Designing a minibinder for a Singulisphaera carboxypeptidase regulatory-like domain

The target is a carboxypeptidase regulatory-like domain-containing protein from Singulisphaera.

Target sequence: MRRYPAFAGALLLPLFTCSCGNGAPRDAAVYPVSGQVVVDGKPAQGVVVRFHLLNQYRDPDVPPPSARTDSSGRFQLKTEAGEPGAPAGQYVATFLWPAAVGGRDRLANAFAEPEESGFVALVEDKAVELPPFVLRMNRKR

Starting binder sequence: MKYEMEKLRLRRGGDGKYTLEIYENVSEYFSDEEVEEAIEKYRERVEDAPPGQWLMLPVRKDEDIIDFVLIRKVQ

This is the structural model for those sequences.
């Protein structure tokens, strides 16, 4: 039987319990968000990154902040309106890596949907550089 | 390997929007077997994630509820 450490005191009280009661406010400030995408151990250029609010990712009126990774696999989010960053909140990150303009996803849609991606990021009321998102291309045994 | 874990529940309301619910005591809601199965199913992602990266692993899904384990490596 595994024993879990006392995780209530280490992380979730300050991060998840500090959210506003209603999700992002209408005039919410945005905070710079940067990170990196690594695929099969190498920085991946041209990955489309989208950050979907955990409690609103099926709401078409809440467009996700997004970015495209550069030659070093790094990205900086922008809102749909072009503001650099994202409002404070809890997000699921999704990833698409087109092979060419209009091409199919090199990741075989493994990280394309919020329900299946499984990567969560927290944006607080300050700039953040996230841990790298480490992905693997679709593999079968 | 040491993990920090939380239970996360997404509940779909009558308006189609999800409410986020967070629970501190994972063992009150999931058996050890359920957690171990979720980790094993997503083992490559868990092993590849750097310390500090939160992952959201589905454990149970009902009509209006999806239960996840949030997990990250400690060290």
């Amino acid at each position: 039987m595994r024993r879990y450490p006392a995780f209530a005191g280490a992380l979730l009280l300050p991060l998840f319990t500090c959210s506003c009661g209603n999700g992002a406010p209408r005039d919410a400030a945005v905070y710079p968000v940067s990170g990196q995408v690594v695929v099969d151990g190498k920085p991946a250029q041209g990955v489309v990154v989208r950050f979907h609010l955990l409690n609103q990712y099926r709401d078409p009126d809440v467009p996700p902040p997004s970015a495209r990774t550069d030659s070093s696999g790094r990205f900086q989010l922008k809102t749909e309106a072009g503001e650099p960053g994202a409002p404070a909140g809890q997000y699921v990150a999704t990833f698409l890596w087109p092979a060419a303009v209009g091409g199919r996803d090199r990741l075989a849609n493994a990280f394309a949907e919020p329900e299946e991606s499984g990567f969560v990021a927290l944006v607080e009321d300050k700039a953040v550089e996230l841990p790298p998102f480490v992905l693997r291309m679709n593999r079968k045994r | 390997m040491k993990y920090e874990m939380e239970k996360l529940r997404l509940r779909r309301g009558g308006d189609g929007k999800y409410t986020l619910e967070i629970y501190e005591n994972v063992s009150e809601y999931f058996s050890d077997e359920e957690v171990e199965e979720a980790i094993e199913k997503y083992r490559e992602r868990v092993e590849d994630a750097p310390p500090g990266q939160w992952l959201m692993l589905p454990v149970r899904k009902d009509e209006d509820i999806i239960d996840f384990v949030l997990i990250r490596k400690v060290q």

All structures and binding effects here are computed predictions, with no experimental measurement behind them.

What happens when binder Gln53 changes to Val? This loop residue lies against target Phe119 and Phe133 and hydrogen bonds to the backbone of Val120. The variant ranks far worse than the parent sequence, meaning the best design so far, and is dropped. No reliable bound arrangement emerges, perhaps because valine's side chain cannot form a hydrogen bond.

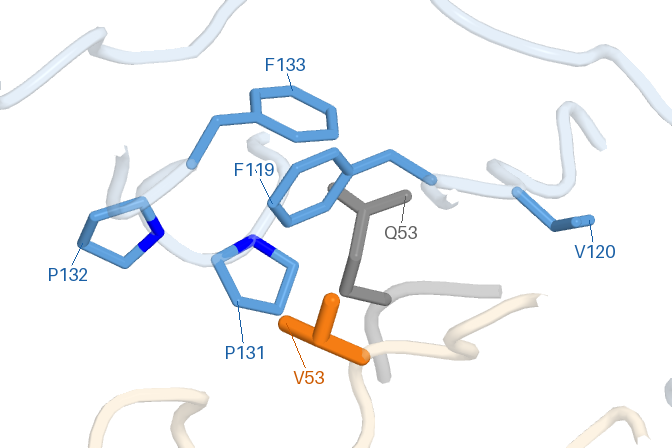
Gln53 to Val near target Phe119, Val120 and Phe133, with the old side chain gray, the new one orange and target residues blue. Dashes in these pictures mark polar contacts in a single prediction; the discussion ignores those that don't recur across predictions.

How does Met5 to Leu fare? In the binder's first strand, Met5 rests on target Tyr4. Predicted affinity is higher, and this becomes the parent sequence. Leucine keeps that contact, while binder Lys17 reaches target Asp59 and binder Arg45 loses a hydrogen bond to target Glu116. A less flexible side chain may help, but the contacts give no clear explanation.

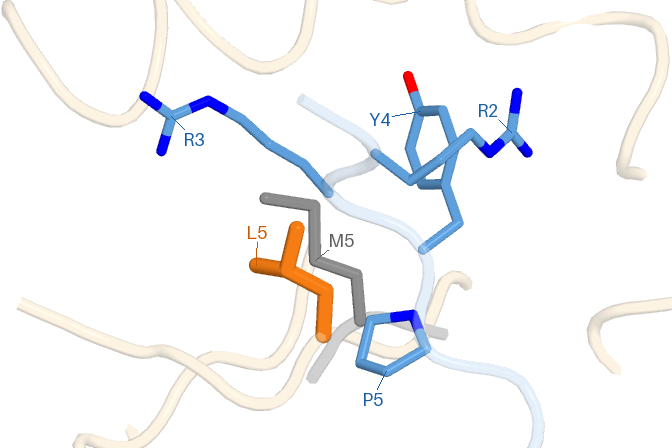
Met5 to Leu beside target Arg2, Arg3, Tyr4 and Pro5.

What does Leu20 to Ala do? Binder Leu20, in the second strand, touches target Leu54. The change is predicted to stabilize the complex and is carried forward. The binder shifts, and Ala20 meets both target Leu54 and Asn55. Binder Leu8 also reaches Leu54, and binder Glu44 forms a salt bridge with target Arg136. The smaller side chain probably lets the strand settle closer.

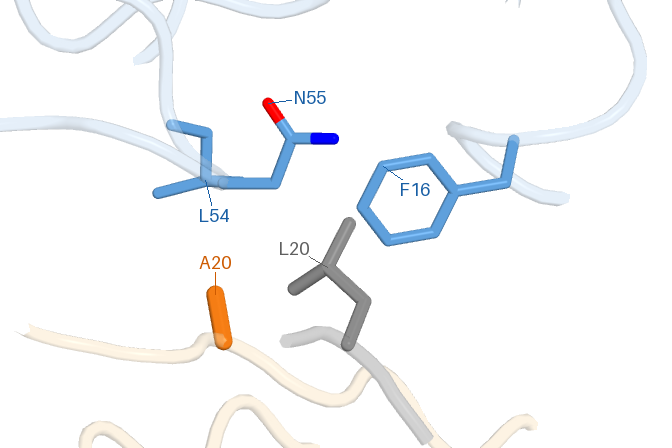
Leu20 to Ala beside target Phe16, Leu54 and Asn55.

What if Ala20 to Ile is paired with Leu70 to Trp? Binder Ala20 touches target Leu54 and Asn55, while Leu70, in the fourth strand, only grazes target Val120. This is a much poorer predicted binder, so neither change stays. Trp70 reaches target Leu54, Gln90 and Val120, but position 20 loses Asn55 and binder Leu8 loses Leu54. Crowding around Leu54 is plausible, though the step cannot separate the two changes.

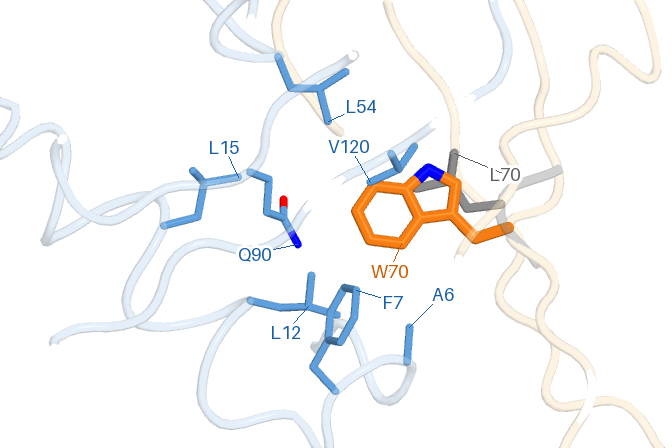
Leu70 to Trp near target Leu54, Gln90 and Val120.

What about Gln53 to Met? The binder's glutamine combines contact with target Phe119 and Phe133 and a hydrogen bond to Val120. Predicted affinity is lower, and glutamine stays. Methionine keeps both aromatic contacts and adds target Pro131, but loses the hydrogen bond. Together with the valine result, this suggests that nonpolar contact cannot replace a polar link here.

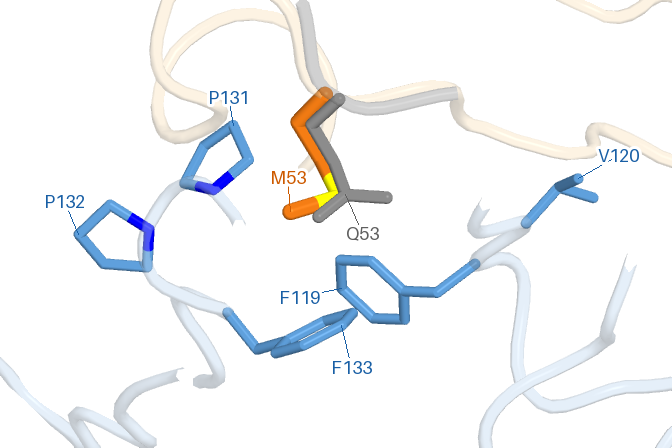
Gln53 to Met among target Phe119, Val120, Pro131 and Phe133.

What follows from Arg45 to His? In the binder's second helix, Arg45 sits near target Arg139, another positive charge. The change is expected to hurt a great deal and is discarded. The binder moves, with His45 touching target Phe119 and hydrogen bonding to the backbone of Gly118. Arginine's length and flexibility may be worth more than relief from charge repulsion.

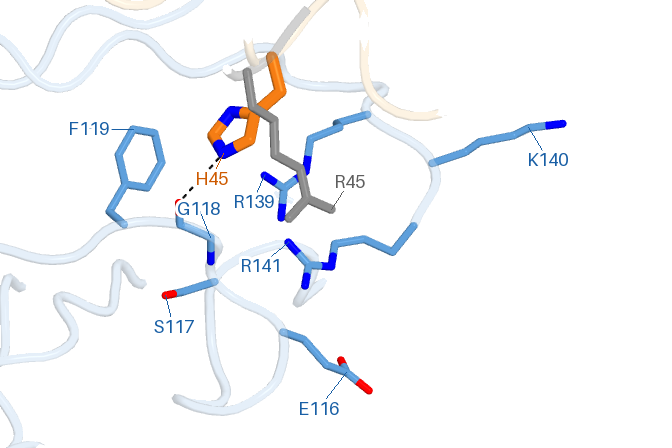
Arg45 to His near target Gly118, Phe119 and Arg139.

Does Glu6 to Leu matter? Binder Glu6, in the first strand, just brushes target Leu13. The variant ranks about the same, and the parent sequence stands. Leucine finds no lasting target contact, so its hydrophobic surface apparently goes unused.

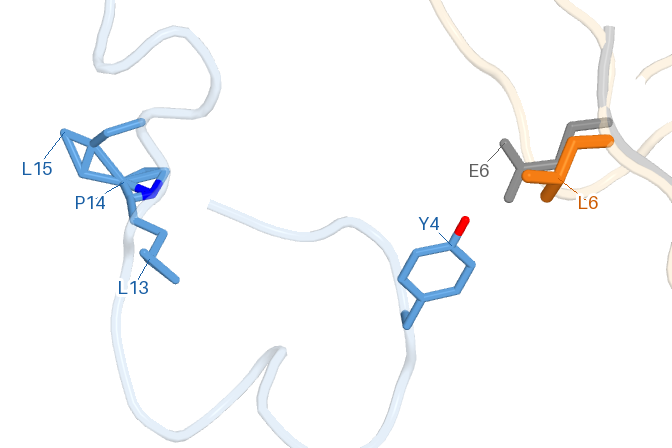
Glu6 to Leu near target Tyr4, Leu13, Pro14 and Leu15.

How do Met56 to Ala and Leu70 to Trp fare together? Binder Met56, in the third strand, lies against target Val92, Gly118 and Val120 and forms a backbone hydrogen bond with Gly118. Leu70 has only marginal contact with Val120. The pair is predicted to destabilize the complex greatly and is dropped. Ala56 keeps the hydrogen bond but loses both valines, while Trp70 touches target Leu54 and Val120 as the binder shifts. Lost hydrophobic packing could be responsible, but so could Trp70, which was also in the earlier unfavorable pair.

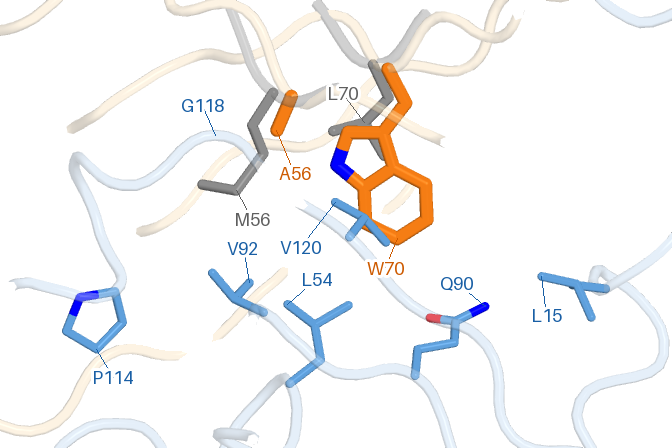
Met56 to Ala and Leu70 to Trp near target Leu54, Val92, Gly118 and Val120.

What comes of Glu6 to Ile with Tyr18 to Asp? Binder Glu6 hardly meets target Leu13, whereas Tyr18, in the second strand, rests on target Tyr57 and Arg58. The variant ranks worse and is set aside. Ile6 has no stable contact. Asp18 gains a salt bridge with target Arg58 and a backbone hydrogen bond with Asn55, but loses Tyr57. The shift also brings binder Arg12 near the like-charged Arg58. Losing the aromatic ring may outweigh the new bonds, although neither change is tested alone.

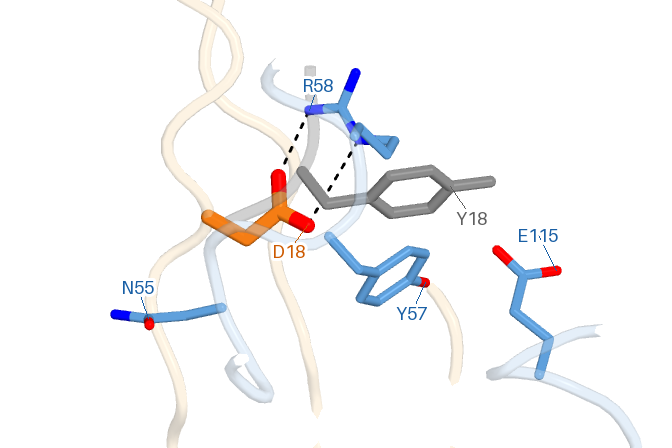
Tyr18 to Asp beside target Asn55, Tyr57 and Arg58.

What is the effect of Ile66 to Glu? Binder Ile66, in the fourth strand, presses against target Glu115. The result is a better predicted binder and the new parent sequence. Glu66 makes no persistent target contact at this step, and two contacts elsewhere disappear, so the contacts do not explain the gain. A charged side chain may simply suit this polar neighborhood.

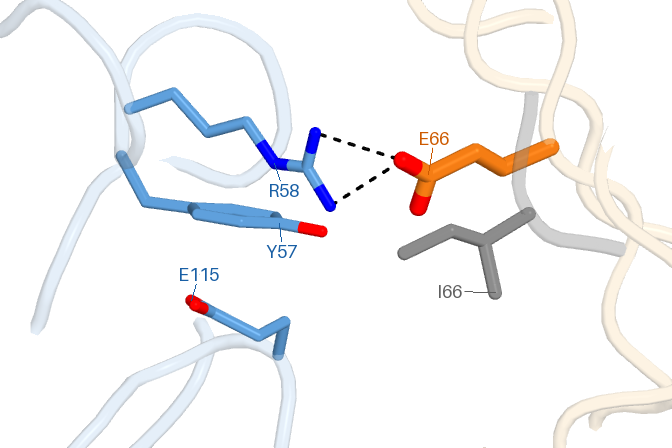
Ile66 to Glu near target Tyr57, Arg58 and Glu115.

What if Pro50 to Lys accompanies Glu66 to Asp? Pro50, in a binder loop, touches target Pro132, and Glu66 has no regular partner. Predicted affinity is much lower, and both changes are dropped. Lys50 adds target Val134, Asp66 forms a salt bridge with target Arg58, and binder Arg45 moves from target Arg139 toward Phe111, Glu116 and Ser117. The rearrangement may be costly, but these contacts single out neither change.

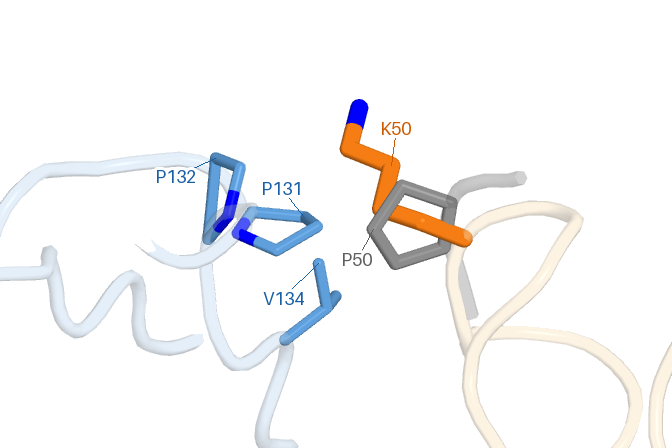
Pro50 to Lys beside target Pro131, Pro132 and Val134.

How does Met56 to Trp turn out? The binder's methionine sits against target Val92 and Val120, with its backbone bonded to Gly118. The variant ranks far worse, so methionine remains. The prediction settles on no dependable binding position. The large, rigid ring probably cannot fit where a flexible chain does.

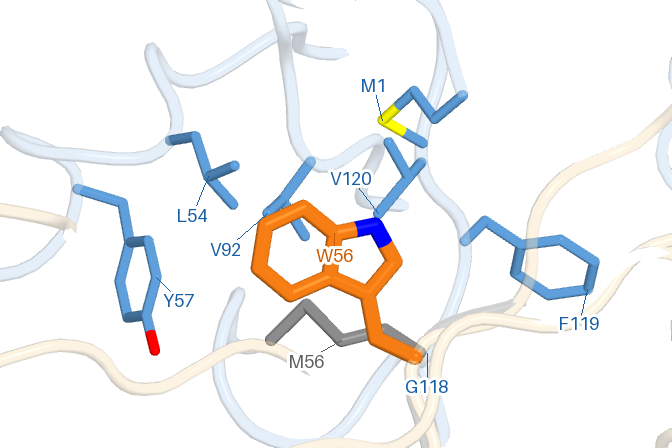
Met56 to Trp, laid onto the earlier design's pose, near target Val92, Gly118 and Val120.

What do Glu6 to Ala and Pro50 to Ala do together? Binder Glu6 now has no consistent target contact, and Pro50 rests on target Pro132. The pair is expected to help, and both changes enter the parent sequence. Ala6 remains without a partner and Ala50 keeps Pro132. The binder shifts so that its Lys41 touches target Arg141, despite their like charges, and its Arg45 hydrogen bonds to that residue's backbone. Removing proline may free the loop to adjust, but neither alanine can be credited alone.

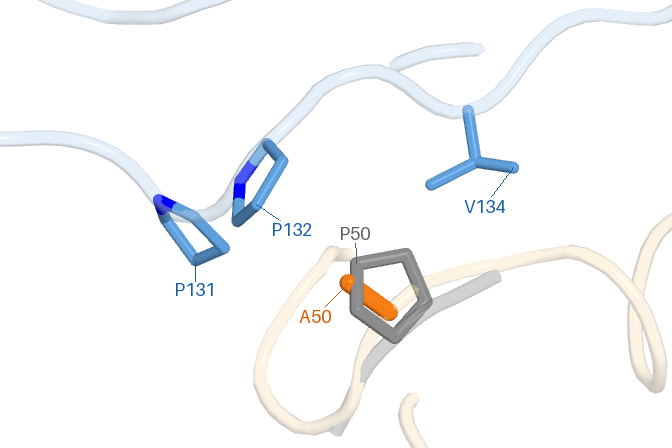
Pro50 to Ala, with the old binder laid onto the new pose, near target Pro131, Pro132 and Val134.

Does Thr19 to Asn make a difference? Binder Thr19, in the second strand, skims target Asn55. Predicted affinity is essentially unchanged, and threonine stays. Asparagine touches Asn55 just as lightly, which suggests a peripheral position.

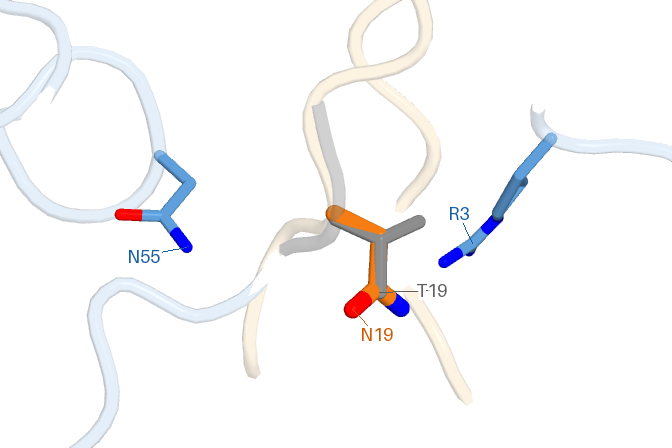
Thr19 to Asn, with the old binder laid onto the new pose, near target Arg3 and Asn55.

What happens with Lys17 to Arg and Arg45 to Tyr? Binder Lys17, in the second strand, forms salt bridges with target Asp59 and Asp61. Arg45 lies along target Arg139 and Arg141 and hydrogen bonds to the latter's backbone. A large destabilization is predicted, and the pair is discarded. Arg17 retains only a faint contact with Asp59. Tyr45 hydrogen bonds to Arg139, but binder positions 41, 42 and 45 all lose Arg141. Either loss could matter, and the earlier histidine result is consistent with a preference for arginine at 45.

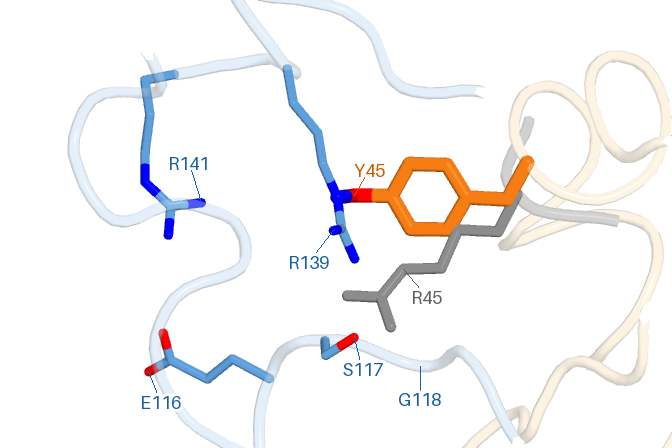
Arg45 to Tyr near target Glu116, Arg139 and Arg141.

What about Ser27 to Thr? This binder loop residue has no sustained contact with the target. The ranking hardly moves, and serine is kept. Threonine finds no partner either, so its extra methyl group probably has little to act on.

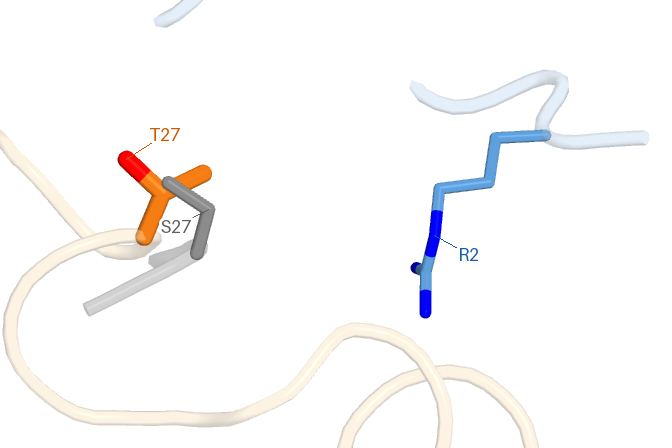
Ser27 to Thr, shown with target Arg2.

How does Glu36 to Ser compare? In the binder's first helix, Glu36 leans on target Tyr4. The variant is about as good a predicted binder and is not adopted. Serine loses the contact, while a shift brings binder Tyr18 against target Asn55. The Glu36 contact seems either minor or easily offset.

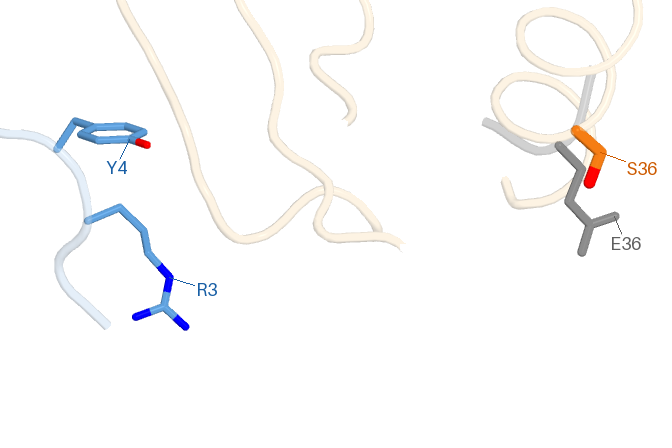
Glu36 to Ser near target Arg3 and Tyr4.

What does Gln53 to Ser do? Binder Gln53 still contacts target Phe119 and Phe133 and hydrogen bonds to Val120. Predicted affinity stays about level, and the parent sequence is retained. As the binder shifts, serine gives up those contacts and hydrogen bonds to the backbone of target Pro132. Binder Glu44 and Arg45 also find new backbone partners. Set beside valine and methionine, tried in earlier parent sequences, this suggests that hydrogen bonding matters more than size at 53.

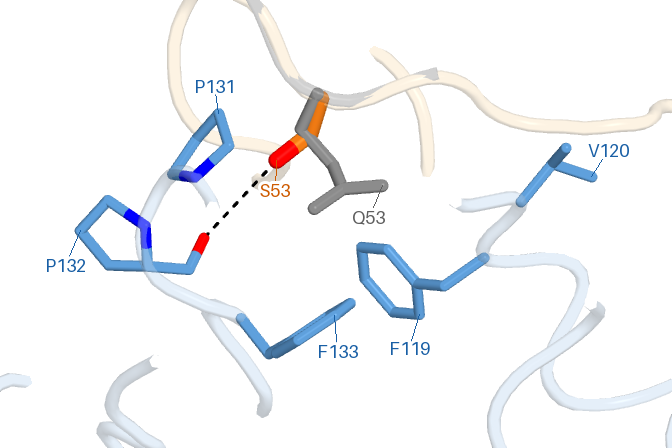
Gln53 to Ser near target Phe119, Val120, Pro132 and Phe133.

The best design overall carries Met5 to Leu, Glu6 to Ala, Leu20 to Ala, Pro50 to Ala and Ile66 to Glu. It ranks far better than the start, and its interface is predicted with confidence.

Final binder sequence: MKYELAKLRLRRGGDGKYTAEIYENVSEYFSDEEVEEAIEKYRERVEDAAPGQWLMLPVRKDEDIEDFVLIRKVQ

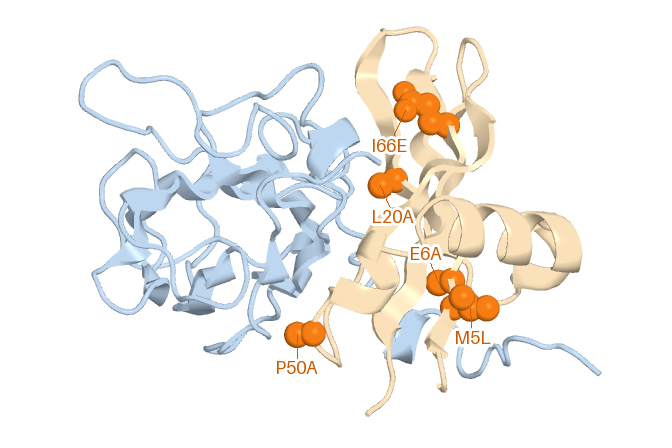
The whole final complex, with the target pale blue, the binder pale orange and side chains that differ from the start as orange spheres.

The predictions favor an interface centered on binder residues 53 to 56, where Trp54 and Met56 make backbone hydrogen bonds with target Val120 and Gly118, and Leu55 covers target Phe119. Position 53 does best with a polar side chain that can bond to the target backbone, and 56 with a flexible hydrophobic one against target Val92 and Val120. Around this center, they favor a small residue at 20 beside target Leu54 and Asn55, and arginine at 45 along target Arg139 and Arg141. Glutamate is preferred to isoleucine at 66, and in the final model it forms a salt bridge with target Arg58. Evidence from paired changes, which is less direct, supports lysine at 17 for target Asp59 and Asp61, tyrosine at 18 against target Arg58, and alanine at 6 and 50.

The predictions argue against nonpolar residues at 53, tryptophan at 56, ring side chains at 45 and, more tentatively, tryptophan at 70. They also caution against judging a change by its new contacts alone, since several variants gain a salt bridge or hydrogen bond and still rank worse.